# Notes on a Nanobody Interface: Reading a Cold-Shock Protein Surface

## The starting design and how it sits

The target is a cold-shock protein from Cellvibrionales, and the sequence shown may be one domain of it. Proteins of this family are best known for binding single-stranded nucleic acids.

Target sequence: MNLSNVSFSLPRRRKAAEGREIGTVKWFSGSKGFGFITRDNGEEIFVHFRSMQKDSKRLGPGLDVEYAIVEGDKGPEAADVVVV

The binder is a nanobody, a single antibody domain that meets its target mainly through three loops, CDR1, CDR2 and CDR3. Residues are numbered sequentially along each chain as shown.

Starting nanobody: QVKLQESGGGLVQPGESLTLSCAVSVRNFRDYILGWYRQAPGKQREMVASIAGSGFTIYLDSVKGRFTVSRDNTKNTVKLQMNSLKPEDTAIYYCNAENVEGDDEAEYWGQGTQVTVSS

Backbone model:
């Protein structure tokens, strides 16, 4: 095996399932029931508390989450959000 | 110390408009989510409208299309334009500020301003 071509595999965010993304919670207001996730491309996507799975952890800044994207009234929003 | 002061409440007829204003005494106003809540006698307090630092807004379904929340980051104010008022909008309206982008989580409330829509 040629050691000069060894690729260092750094720990990375888990690969999302087909049709989903992984992003990082920017902020979430429990009292107001909504927040924003920062996507890998730096864009922000809206999340409402109703889009979280029932047994999901409470969202907080810096948590990694996996979600689907759906089209909402005000643009794309995160759906079926799971803390990963 | 954070202080919130509402103004603009009053007695109006159905179909009329009011503008509520709230002055928020903070140094980093843009870090705060601002909101308007209301509470009618015998009912739970409910969020009416909220506006994030980015300008993103969310509304209670029953006021969508009639109420508009806005913020002025230069004057540290948040306003609620209430059009087509109905008797069921009668309540004490509270300004709310929540810091979600700083190191601490803090939520602050004003004293409230009465809005009464005659029946």
């Amino acid at each position: 095996m040629n050691l000069s071509n060894v690729s260092f595999s750094l720990p990375r965010r888990r690969k999302a399932a087909e049709g989903r993304e992984i992003g990082t919670v920017k902020w979430f207001s429990g009292s107001k029931g909504f927040g924003f996730i920062t996507r890998d491309n730096g864009e922000e996507i809206f999340v409402h508390f109703r889009s979280m799975q029932k047994d999901s952890k409470r969202l907080g800044p810096g948590l990694d989450v996996e979600y689907a994207i759906v089209e909402g009234d005000k643009g794309p929003e995160a759906a079926d959000v799971v803390v990963v | 110390q954070v202080k919130l002061q509402e103004s603009g409440g009053g007695l109006v007829q159905p179909g009329e408009s009011l503008t509520l204003s709230c002055a928020v005494s903070v140094r980093n106003f843009r870090d705060y989510i601002l909101g308007w809540y209301r509470q009618a006698p015998g009912k739970q307090r409910e969020m009416v409208a909220s506006i994030a630092g980015s300008g993103f807004t969310i509304y209670l379904d029953s006021v969508k299309g009639r109420f508009t929340v806005s913020r002025d980051n230069t004057k540290n104010t948040v306003k609620l334009q209430m059009n087509s008022l109905k008797p069921e909008d009668t309540a004490i309206y509270y300004c709310n500020a929540e810091n979600v982008e700083g190191d601490d989580e803090a939520e602050y409330w004003g004293q409230g301003t009465q809005v009464t829509v005659s029946s």

In the starting model, CDR2 lay over an aromatic patch of the target. Its Phe56 rested against the target's Phe34, Phe36, Phe46 and Lys74, Ser50 and Ile58 touched Phe34, and the backbone of Thr57 hydrogen-bonded to Lys74. CDR3 supplied most of the polar contacts: Asn96, Glu98 and Glu107 all engaged the target's Lys32, the two glutamates through salt bridges. Ile33 of CDR1, Ala52 of CDR2, and Val100 and Glu101 of CDR3 gathered around the target's Trp27.

Both the structures and the verdicts below were computed by a model that judges predicted interfaces; none of them was measured.

## CDR2 over the phenylalanine patch

The first variant carried one substitution in CDR2, Phe56→Val. It was predicted to be deleterious, so Phe56 stayed. The phenylalanine had touched Phe34, Phe36, Phe46 and Lys74 of the target, whereas the valine reached only Phe36 and Phe46. The likely reason is size: a small aliphatic side chain covers less of an aromatic surface than a phenyl ring does.

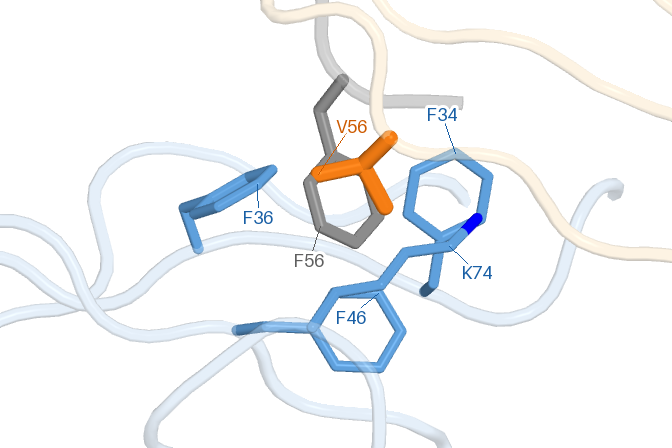
Phe56→Val, with the old side chain in gray, the new one in orange and the target's Phe34, Phe36, Phe46 and Lys74 in blue. Dashes in these pictures mark polar contacts in a single prediction; the text follows the consensus of the predictions, so the two can differ.

Another CDR2 variant, Ile58→Val, was predicted to be neutral, and the working design kept its isoleucine. Ile58 had rested on the target's Phe34; Val58 touched both Phe34 and Phe46. The two side chains are both branched and greasy, which probably explains why the exchange mattered so little.

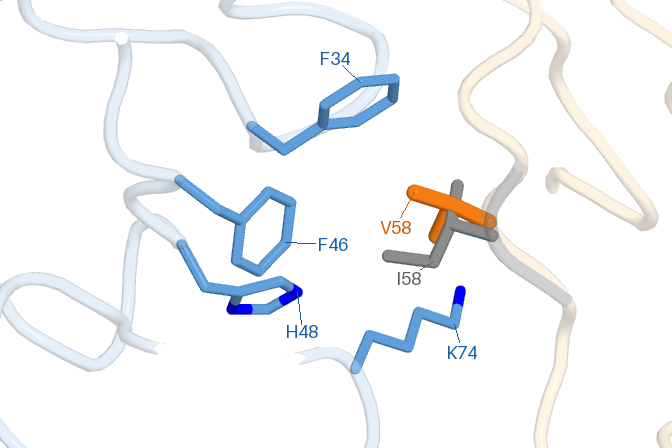
Ile58→Val, drawn with the target's Phe34, Phe46, His48 and Lys74.

## CDR3 around Lys32 and Trp27

In CDR3, Glu98→Tyr/Val100→Arg was strongly disfavored by the calculation, and neither substitution was kept. Glu98 had formed a salt bridge with the target's Lys32 and hydrogen bonds to Ser29 and Ser31, while Val100 had sat against Trp27. The model found no reliable placement for the variant, so its new contacts cannot be read. One plausible factor is that tyrosine lacks the negative charge that had paired with Lys32, but the pair does not show which change did more harm.

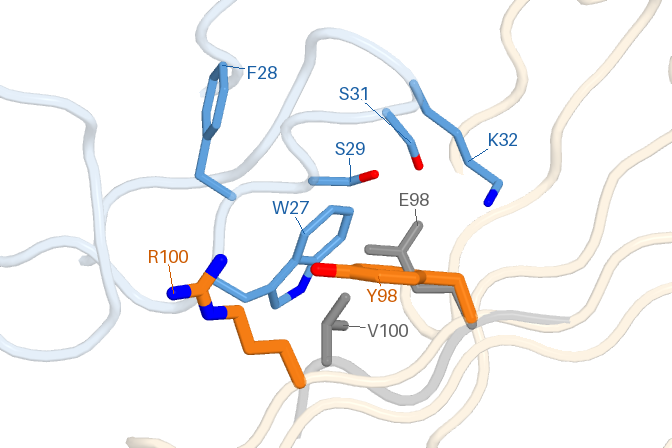
Glu98→Tyr and Val100→Arg, laid onto the earlier design's pose, with the target's Trp27, Phe28, Ser29, Ser31 and Lys32.

Asn96→Ser/Glu98→Arg changed two CDR3 neighbors of Lys32. This variant scored far below the working design, which went forward unaltered. Asn96 had hydrogen-bonded to the target's Lys32, next to the salt bridge from Glu98. Again the prediction gave no dependable pose. Arginine at position 98 would place positive charge near a lysine, a probable source of repulsion, though the serine may have contributed too.

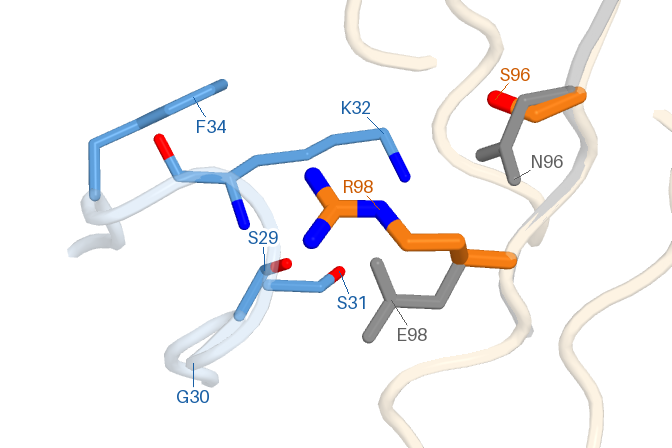
Asn96→Ser and Glu98→Arg, laid onto the earlier design's pose, with the target's Ser29, Gly30, Ser31, Lys32 and Phe34.

Four CDR3 substitutions came together in Asn99→Arg/Val100→Ile/Asp103→Val/Ala106→Ile. The calculation rated the set about level with the working design, and none was adopted. Positions 99, 103 and 106 had no steady contact with the target before or after. Ile100 kept Val100's contact with Trp27 and added Ser29, and the unchanged Glu105 picked up contacts with Ser29 and the backbones of Gly30 and Ser31. Why these gains brought no predicted benefit is not clear from the contacts.

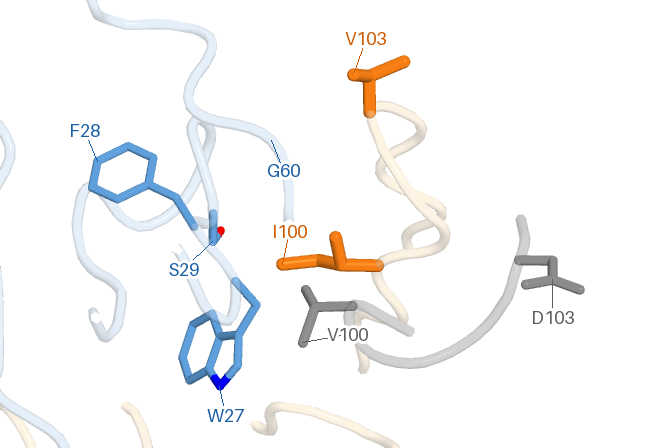
Val100→Ile and Asp103→Val, drawn with the target's Trp27, Phe28, Ser29 and Gly60.

## CDR1, CDR2 and CDR3 changed together

Ser50→Ile/Phe56→Tyr/Thr57→Met/Val100→Ile altered three CDR2 positions and one in CDR3. The modelled interaction got weaker, and all four were dropped. Ile50 touched the target's Lys32 as well as Phe34, but Tyr56 no longer reached Phe34 or Lys74, and the unchanged Glu107 lost its hydrogen bond to Ser31. Met57 kept the backbone hydrogen bond to Lys74. The lost contacts may account for the drop, though they cannot be assigned to one substitution.

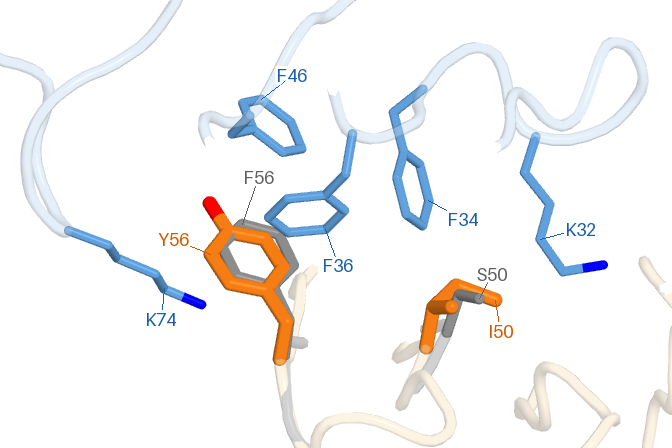
Ser50→Ile and Phe56→Tyr, drawn with the target's Lys32, Phe34, Phe36, Phe46 and Lys74.

With Ile33→Val in CDR1 and Ser50→Val/Ala52→His/Tyr59→Trp in CDR2, the variant was predicted to destabilize the complex, and the working design stood. Val33 and His52 held the contacts of the residues they replaced, and Val50 added Lys32 to Phe34. Trp59, however, had no steady contact where Tyr59 had grazed the target's Lys74, and Thr57 lost its backbone hydrogen bond to that lysine. The weakened hold on Lys74 is a possible cause, with no single substitution identified.

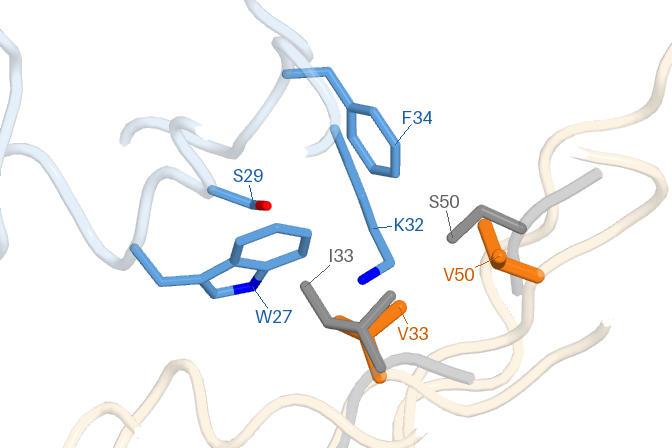
Ile33→Val and Ser50→Val, drawn with the target's Trp27, Ser29, Lys32 and Phe34.

Ile33→Val in CDR1 was also combined with Asn96→Asp/Glu98→Arg/Glu107→Met in CDR3. The outcome was predicted to be severely deleterious, and nothing was carried over. In the working design, Glu98 and Glu107 both formed salt bridges with the target's Lys32 and hydrogen bonds to Ser31. The variant had no trustworthy pose. Replacing two glutamates with a cation and a neutral side chain probably left Lys32 poorly matched, even with the new aspartate at 96.

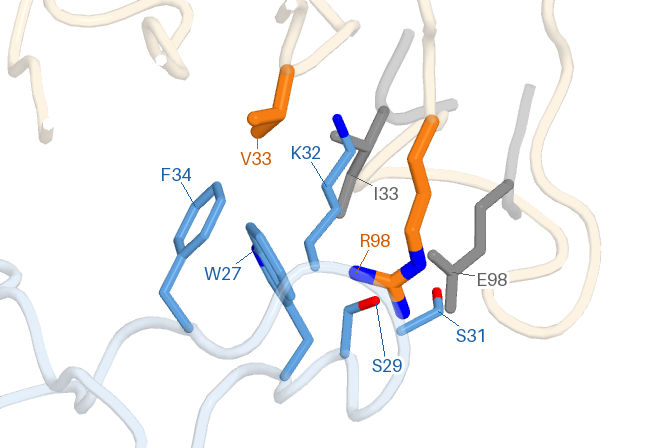
Ile33→Val and Glu98→Arg, drawn with the target's Trp27, Ser29, Ser31, Lys32 and Phe34.

Ile58→Val/Val100→Ile paired a CDR2 change with one in CDR3. It was predicted to be neutral, leaving the working design as it was. Val58 touched the target's Phe34 and Phe46, and Ile100 stayed against Trp27 just as Val100 had. Both swaps exchange one branched aliphatic side chain for another, which fits the flat result.

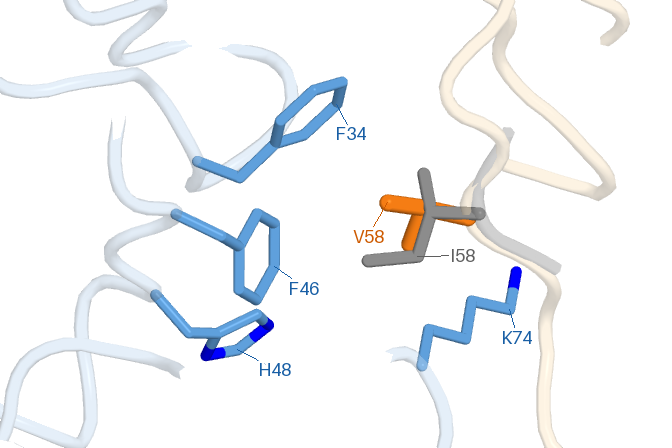
Ile58→Val, drawn with the target's Phe34, Phe46, His48 and Lys74.

Asn96→Tyr/Glu98→Asp returned to the CDR3 residues beside Lys32. The calculation disfavored it by a wide margin, so Asn96 and Glu98 remained. No reliable pose emerged to show what replaced their contacts with the target's Ser29, Ser31 and Lys32. Aspartate keeps the negative charge but is shorter than glutamate, and tyrosine is much bulkier than asparagine; either difference could have hurt.

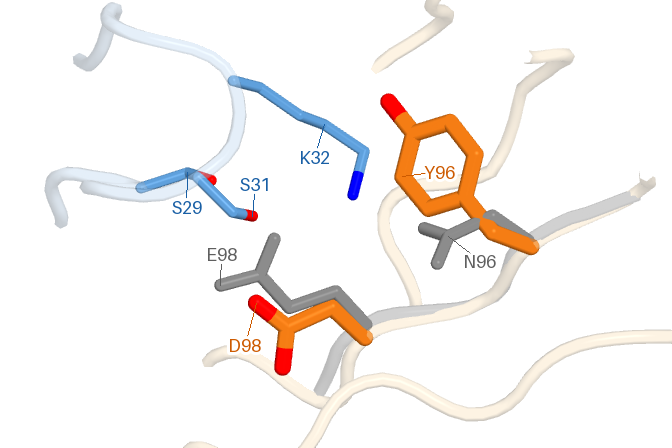
Asn96→Tyr and Glu98→Asp, laid onto the earlier design's pose, with the target's Ser29, Ser31 and Lys32.

## CDR2 from the aromatic patch to Lys74

Ile33→Lys in CDR1 joined Ser50→Arg/Phe56→Trp/Ile58→Tyr in CDR2. This variant was predicted to be far worse, and the working design was retained. Ile33 had touched the target's Trp27 and Lys32, while the three CDR2 residues had all met Phe34. The new arrangement could not be placed with confidence. Two added positive charges near Lys32 are a likely problem, but the result says little about Trp56 or Tyr58 individually.

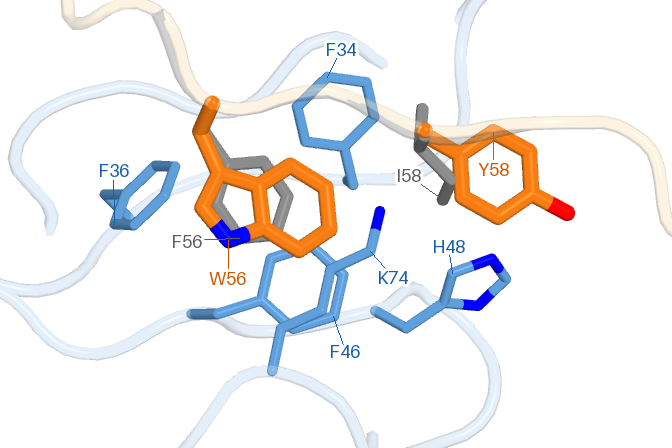
Phe56→Trp and Ile58→Tyr, laid onto the earlier design's pose, with the target's Phe34, Phe36, Phe46, His48 and Lys74.

Phe56→Tyr/Tyr59→Glu, both in CDR2, was favored by the calculation, and both substitutions entered the working design. Tyr56 kept the contacts with the target's Phe36, Phe46 and Lys74 but gave up Phe34. Glu59 formed a salt bridge with Lys74, which Tyr59 had only grazed, and the binder's unchanged Lys64 paired with the target's Asp73. The new opposite-charge pairing at Lys74 probably helped, although the two substitutions were not separated.

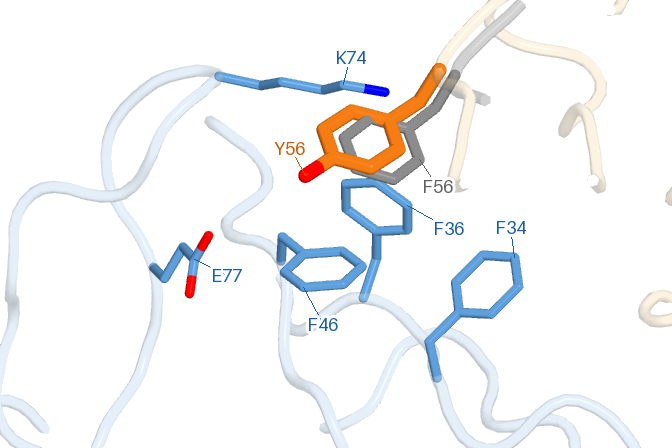
Phe56→Tyr, drawn with the target's Phe34, Phe36, Phe46, Lys74 and Glu77.

A single CDR2 substitution, Ser54→Asn, was predicted to be beneficial and became part of the working design. Ser54 had made no steady contact with the target. Asn54 rested against Phe36 and hydrogen-bonded to Glu44. Because nothing else changed, the predicted gain belongs to this position, and the longer polar side chain plausibly earned it by reaching Glu44.

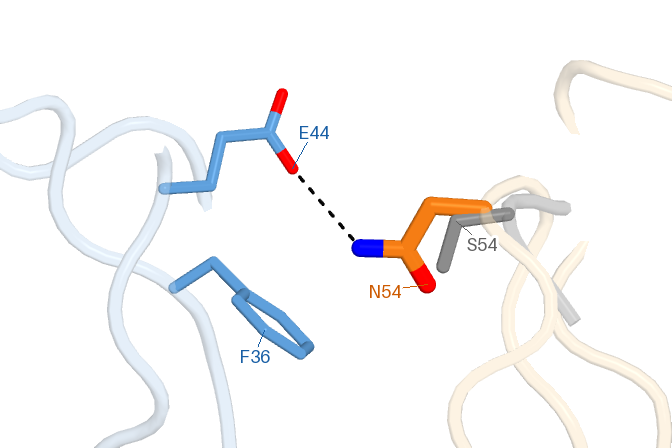
Ser54→Asn, drawn with the target's Phe36 and Glu44.

## CDR3 against Trp27

Val100→Ile, now on its own, was predicted to be neutral, and valine stayed in the working design. Both side chains lay against the target's Trp27. The extra carbon apparently added nothing that counted, in keeping with how alike the two residues are.

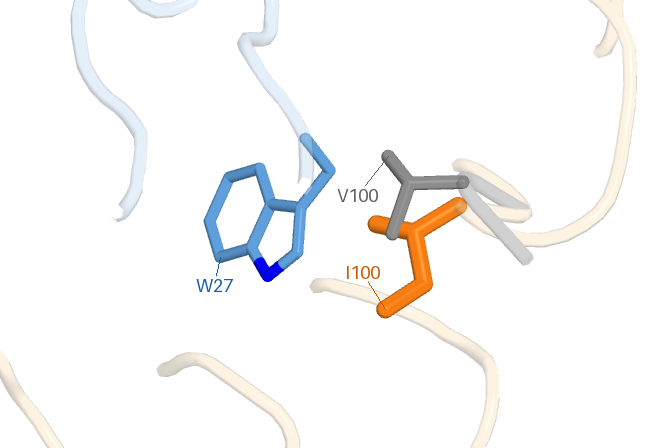
Val100→Ile, drawn with the target's Trp27.

## CDR2 and the edges of CDR1 and CDR3

Asn54→Asp/Tyr56→Ala/Thr57→Asn in CDR2 came with Glu107→Gln in CDR3. The complex was predicted to be strongly destabilized, and all four were rejected. Asp54 sat close to the target's Glu44, a like charge, in place of Asn54's hydrogen bond. Ala56 touched only Phe36, Asn57 lost the backbone hydrogen bond to Lys74, and Gln107 lost the salt bridge with Lys32. The pose also shifted. Lost charge pairing and aromatic cover probably both mattered, in unknown proportion.

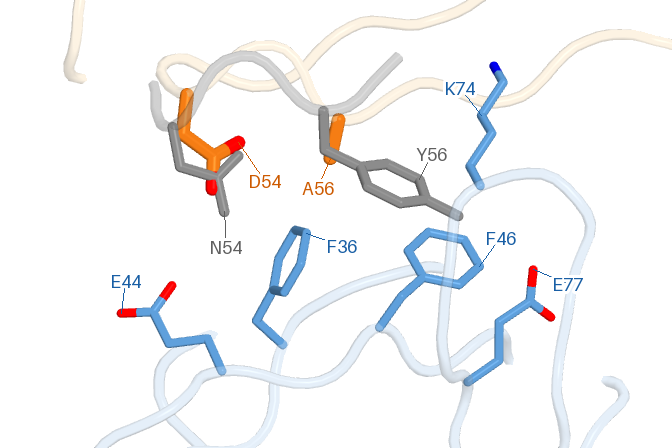
Asn54→Asp and Tyr56→Ala, drawn with the target's Phe36, Glu44, Phe46, Lys74 and Glu77.

Ile33→Thr in CDR1, Gly55→Asn/Tyr56→Trp in CDR2 and Glu105→Asn in CDR3 formed one variant. It scored above the working design, and all four were carried forward. Thr33 kept Trp27 and Lys32 and added Phe34. Trp56 kept Tyr56's contacts and extended to the target's Gly75 and Glu77. The side chain of Asn105 hydrogen-bonded to the backbone of Phe28, and the unchanged Glu101 formed a salt bridge with Lys26. Asn55 touched nothing steadily. The larger aromatic surface of tryptophan is one likely contributor, but the gain belongs to the set.

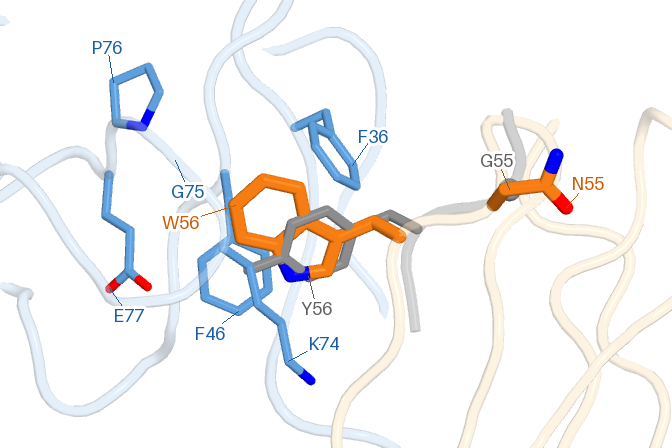
Gly55→Asn and Tyr56→Trp, drawn with the target's Phe36, Phe46, Lys74, Gly75, Pro76 and Glu77.

Ala52→Pro/Trp56→Phe, both in CDR2, was predicted to be deleterious, so Ala52 and Trp56 stayed. Pro52 added Phe34 to Trp27, but Phe56 lost the target's Gly75 and Glu77, and Thr33 lost Trp27. Several contacts appeared elsewhere, including Lys64 with Asp73, without rescuing the prediction. The smaller ring at 56 may be part of the reason; the proline's share is unknown.

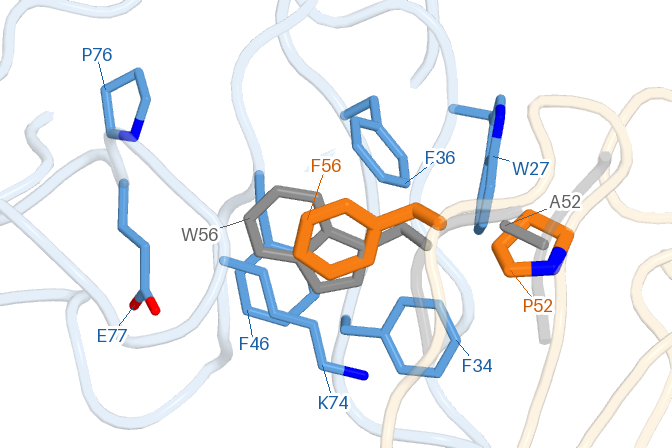
Ala52→Pro and Trp56→Phe, drawn with the target's Trp27, Phe34, Phe36, Phe46, Lys74, Pro76 and Glu77.

## The whole interface and what this target wants

The best design overall was the one carrying Ile33→Thr/Ser54→Asn/Gly55→Asn/Phe56→Trp/Tyr59→Glu/Glu105→Asn relative to the start. It was predicted to be far better than the starting nanobody.

Final nanobody: QVKLQESGGGLVQPGESLTLSCAVSVRNFRDYTLGWYRQAPGKQREMVASIAGNNWTIELDSVKGRFTVSRDNTKNTVKLQMNSLKPEDTAIYYCNAENVEGDDNAEYWGQGTQVTVSS

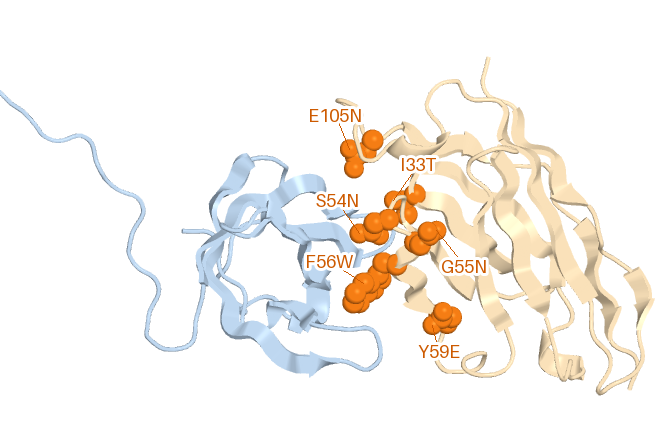
The whole final complex, with the target in pale blue, the binder in pale orange and the side chains that differ from the start as orange spheres.

The predictions favor a broad aromatic side chain at position 56, over the target's Phe36 and Phe46. Valine there was worse on its own, and alanine appeared in a much worse set. Tryptophan sits in the best design, yet it was never tested alone and also appeared in a failed combination.

Beside it, Asn54 has the clearest support, since it was tested by itself; a neutral polar side chain suits Glu44, and an acid there is best avoided. Glu59 suits Lys74, though its benefit was seen only alongside a change at 56.

Around Lys32, the predictions favor keeping Asn96, Glu98 and Glu107. Every set that altered any of them fared far worse, although none was changed alone. Added positive charge near this lysine looks especially risky. Position 33 tolerated threonine in the best design, while lysine there belonged to a much worse set.

At positions 58 and 100, valine and isoleucine looked interchangeable, so small aliphatic swaps against Phe34 and Trp27 offer little. Ser50, Ala52 and Thr57 are best left alone for now: every set that changed them was predicted to be worse, but their individual roles remain unresolved.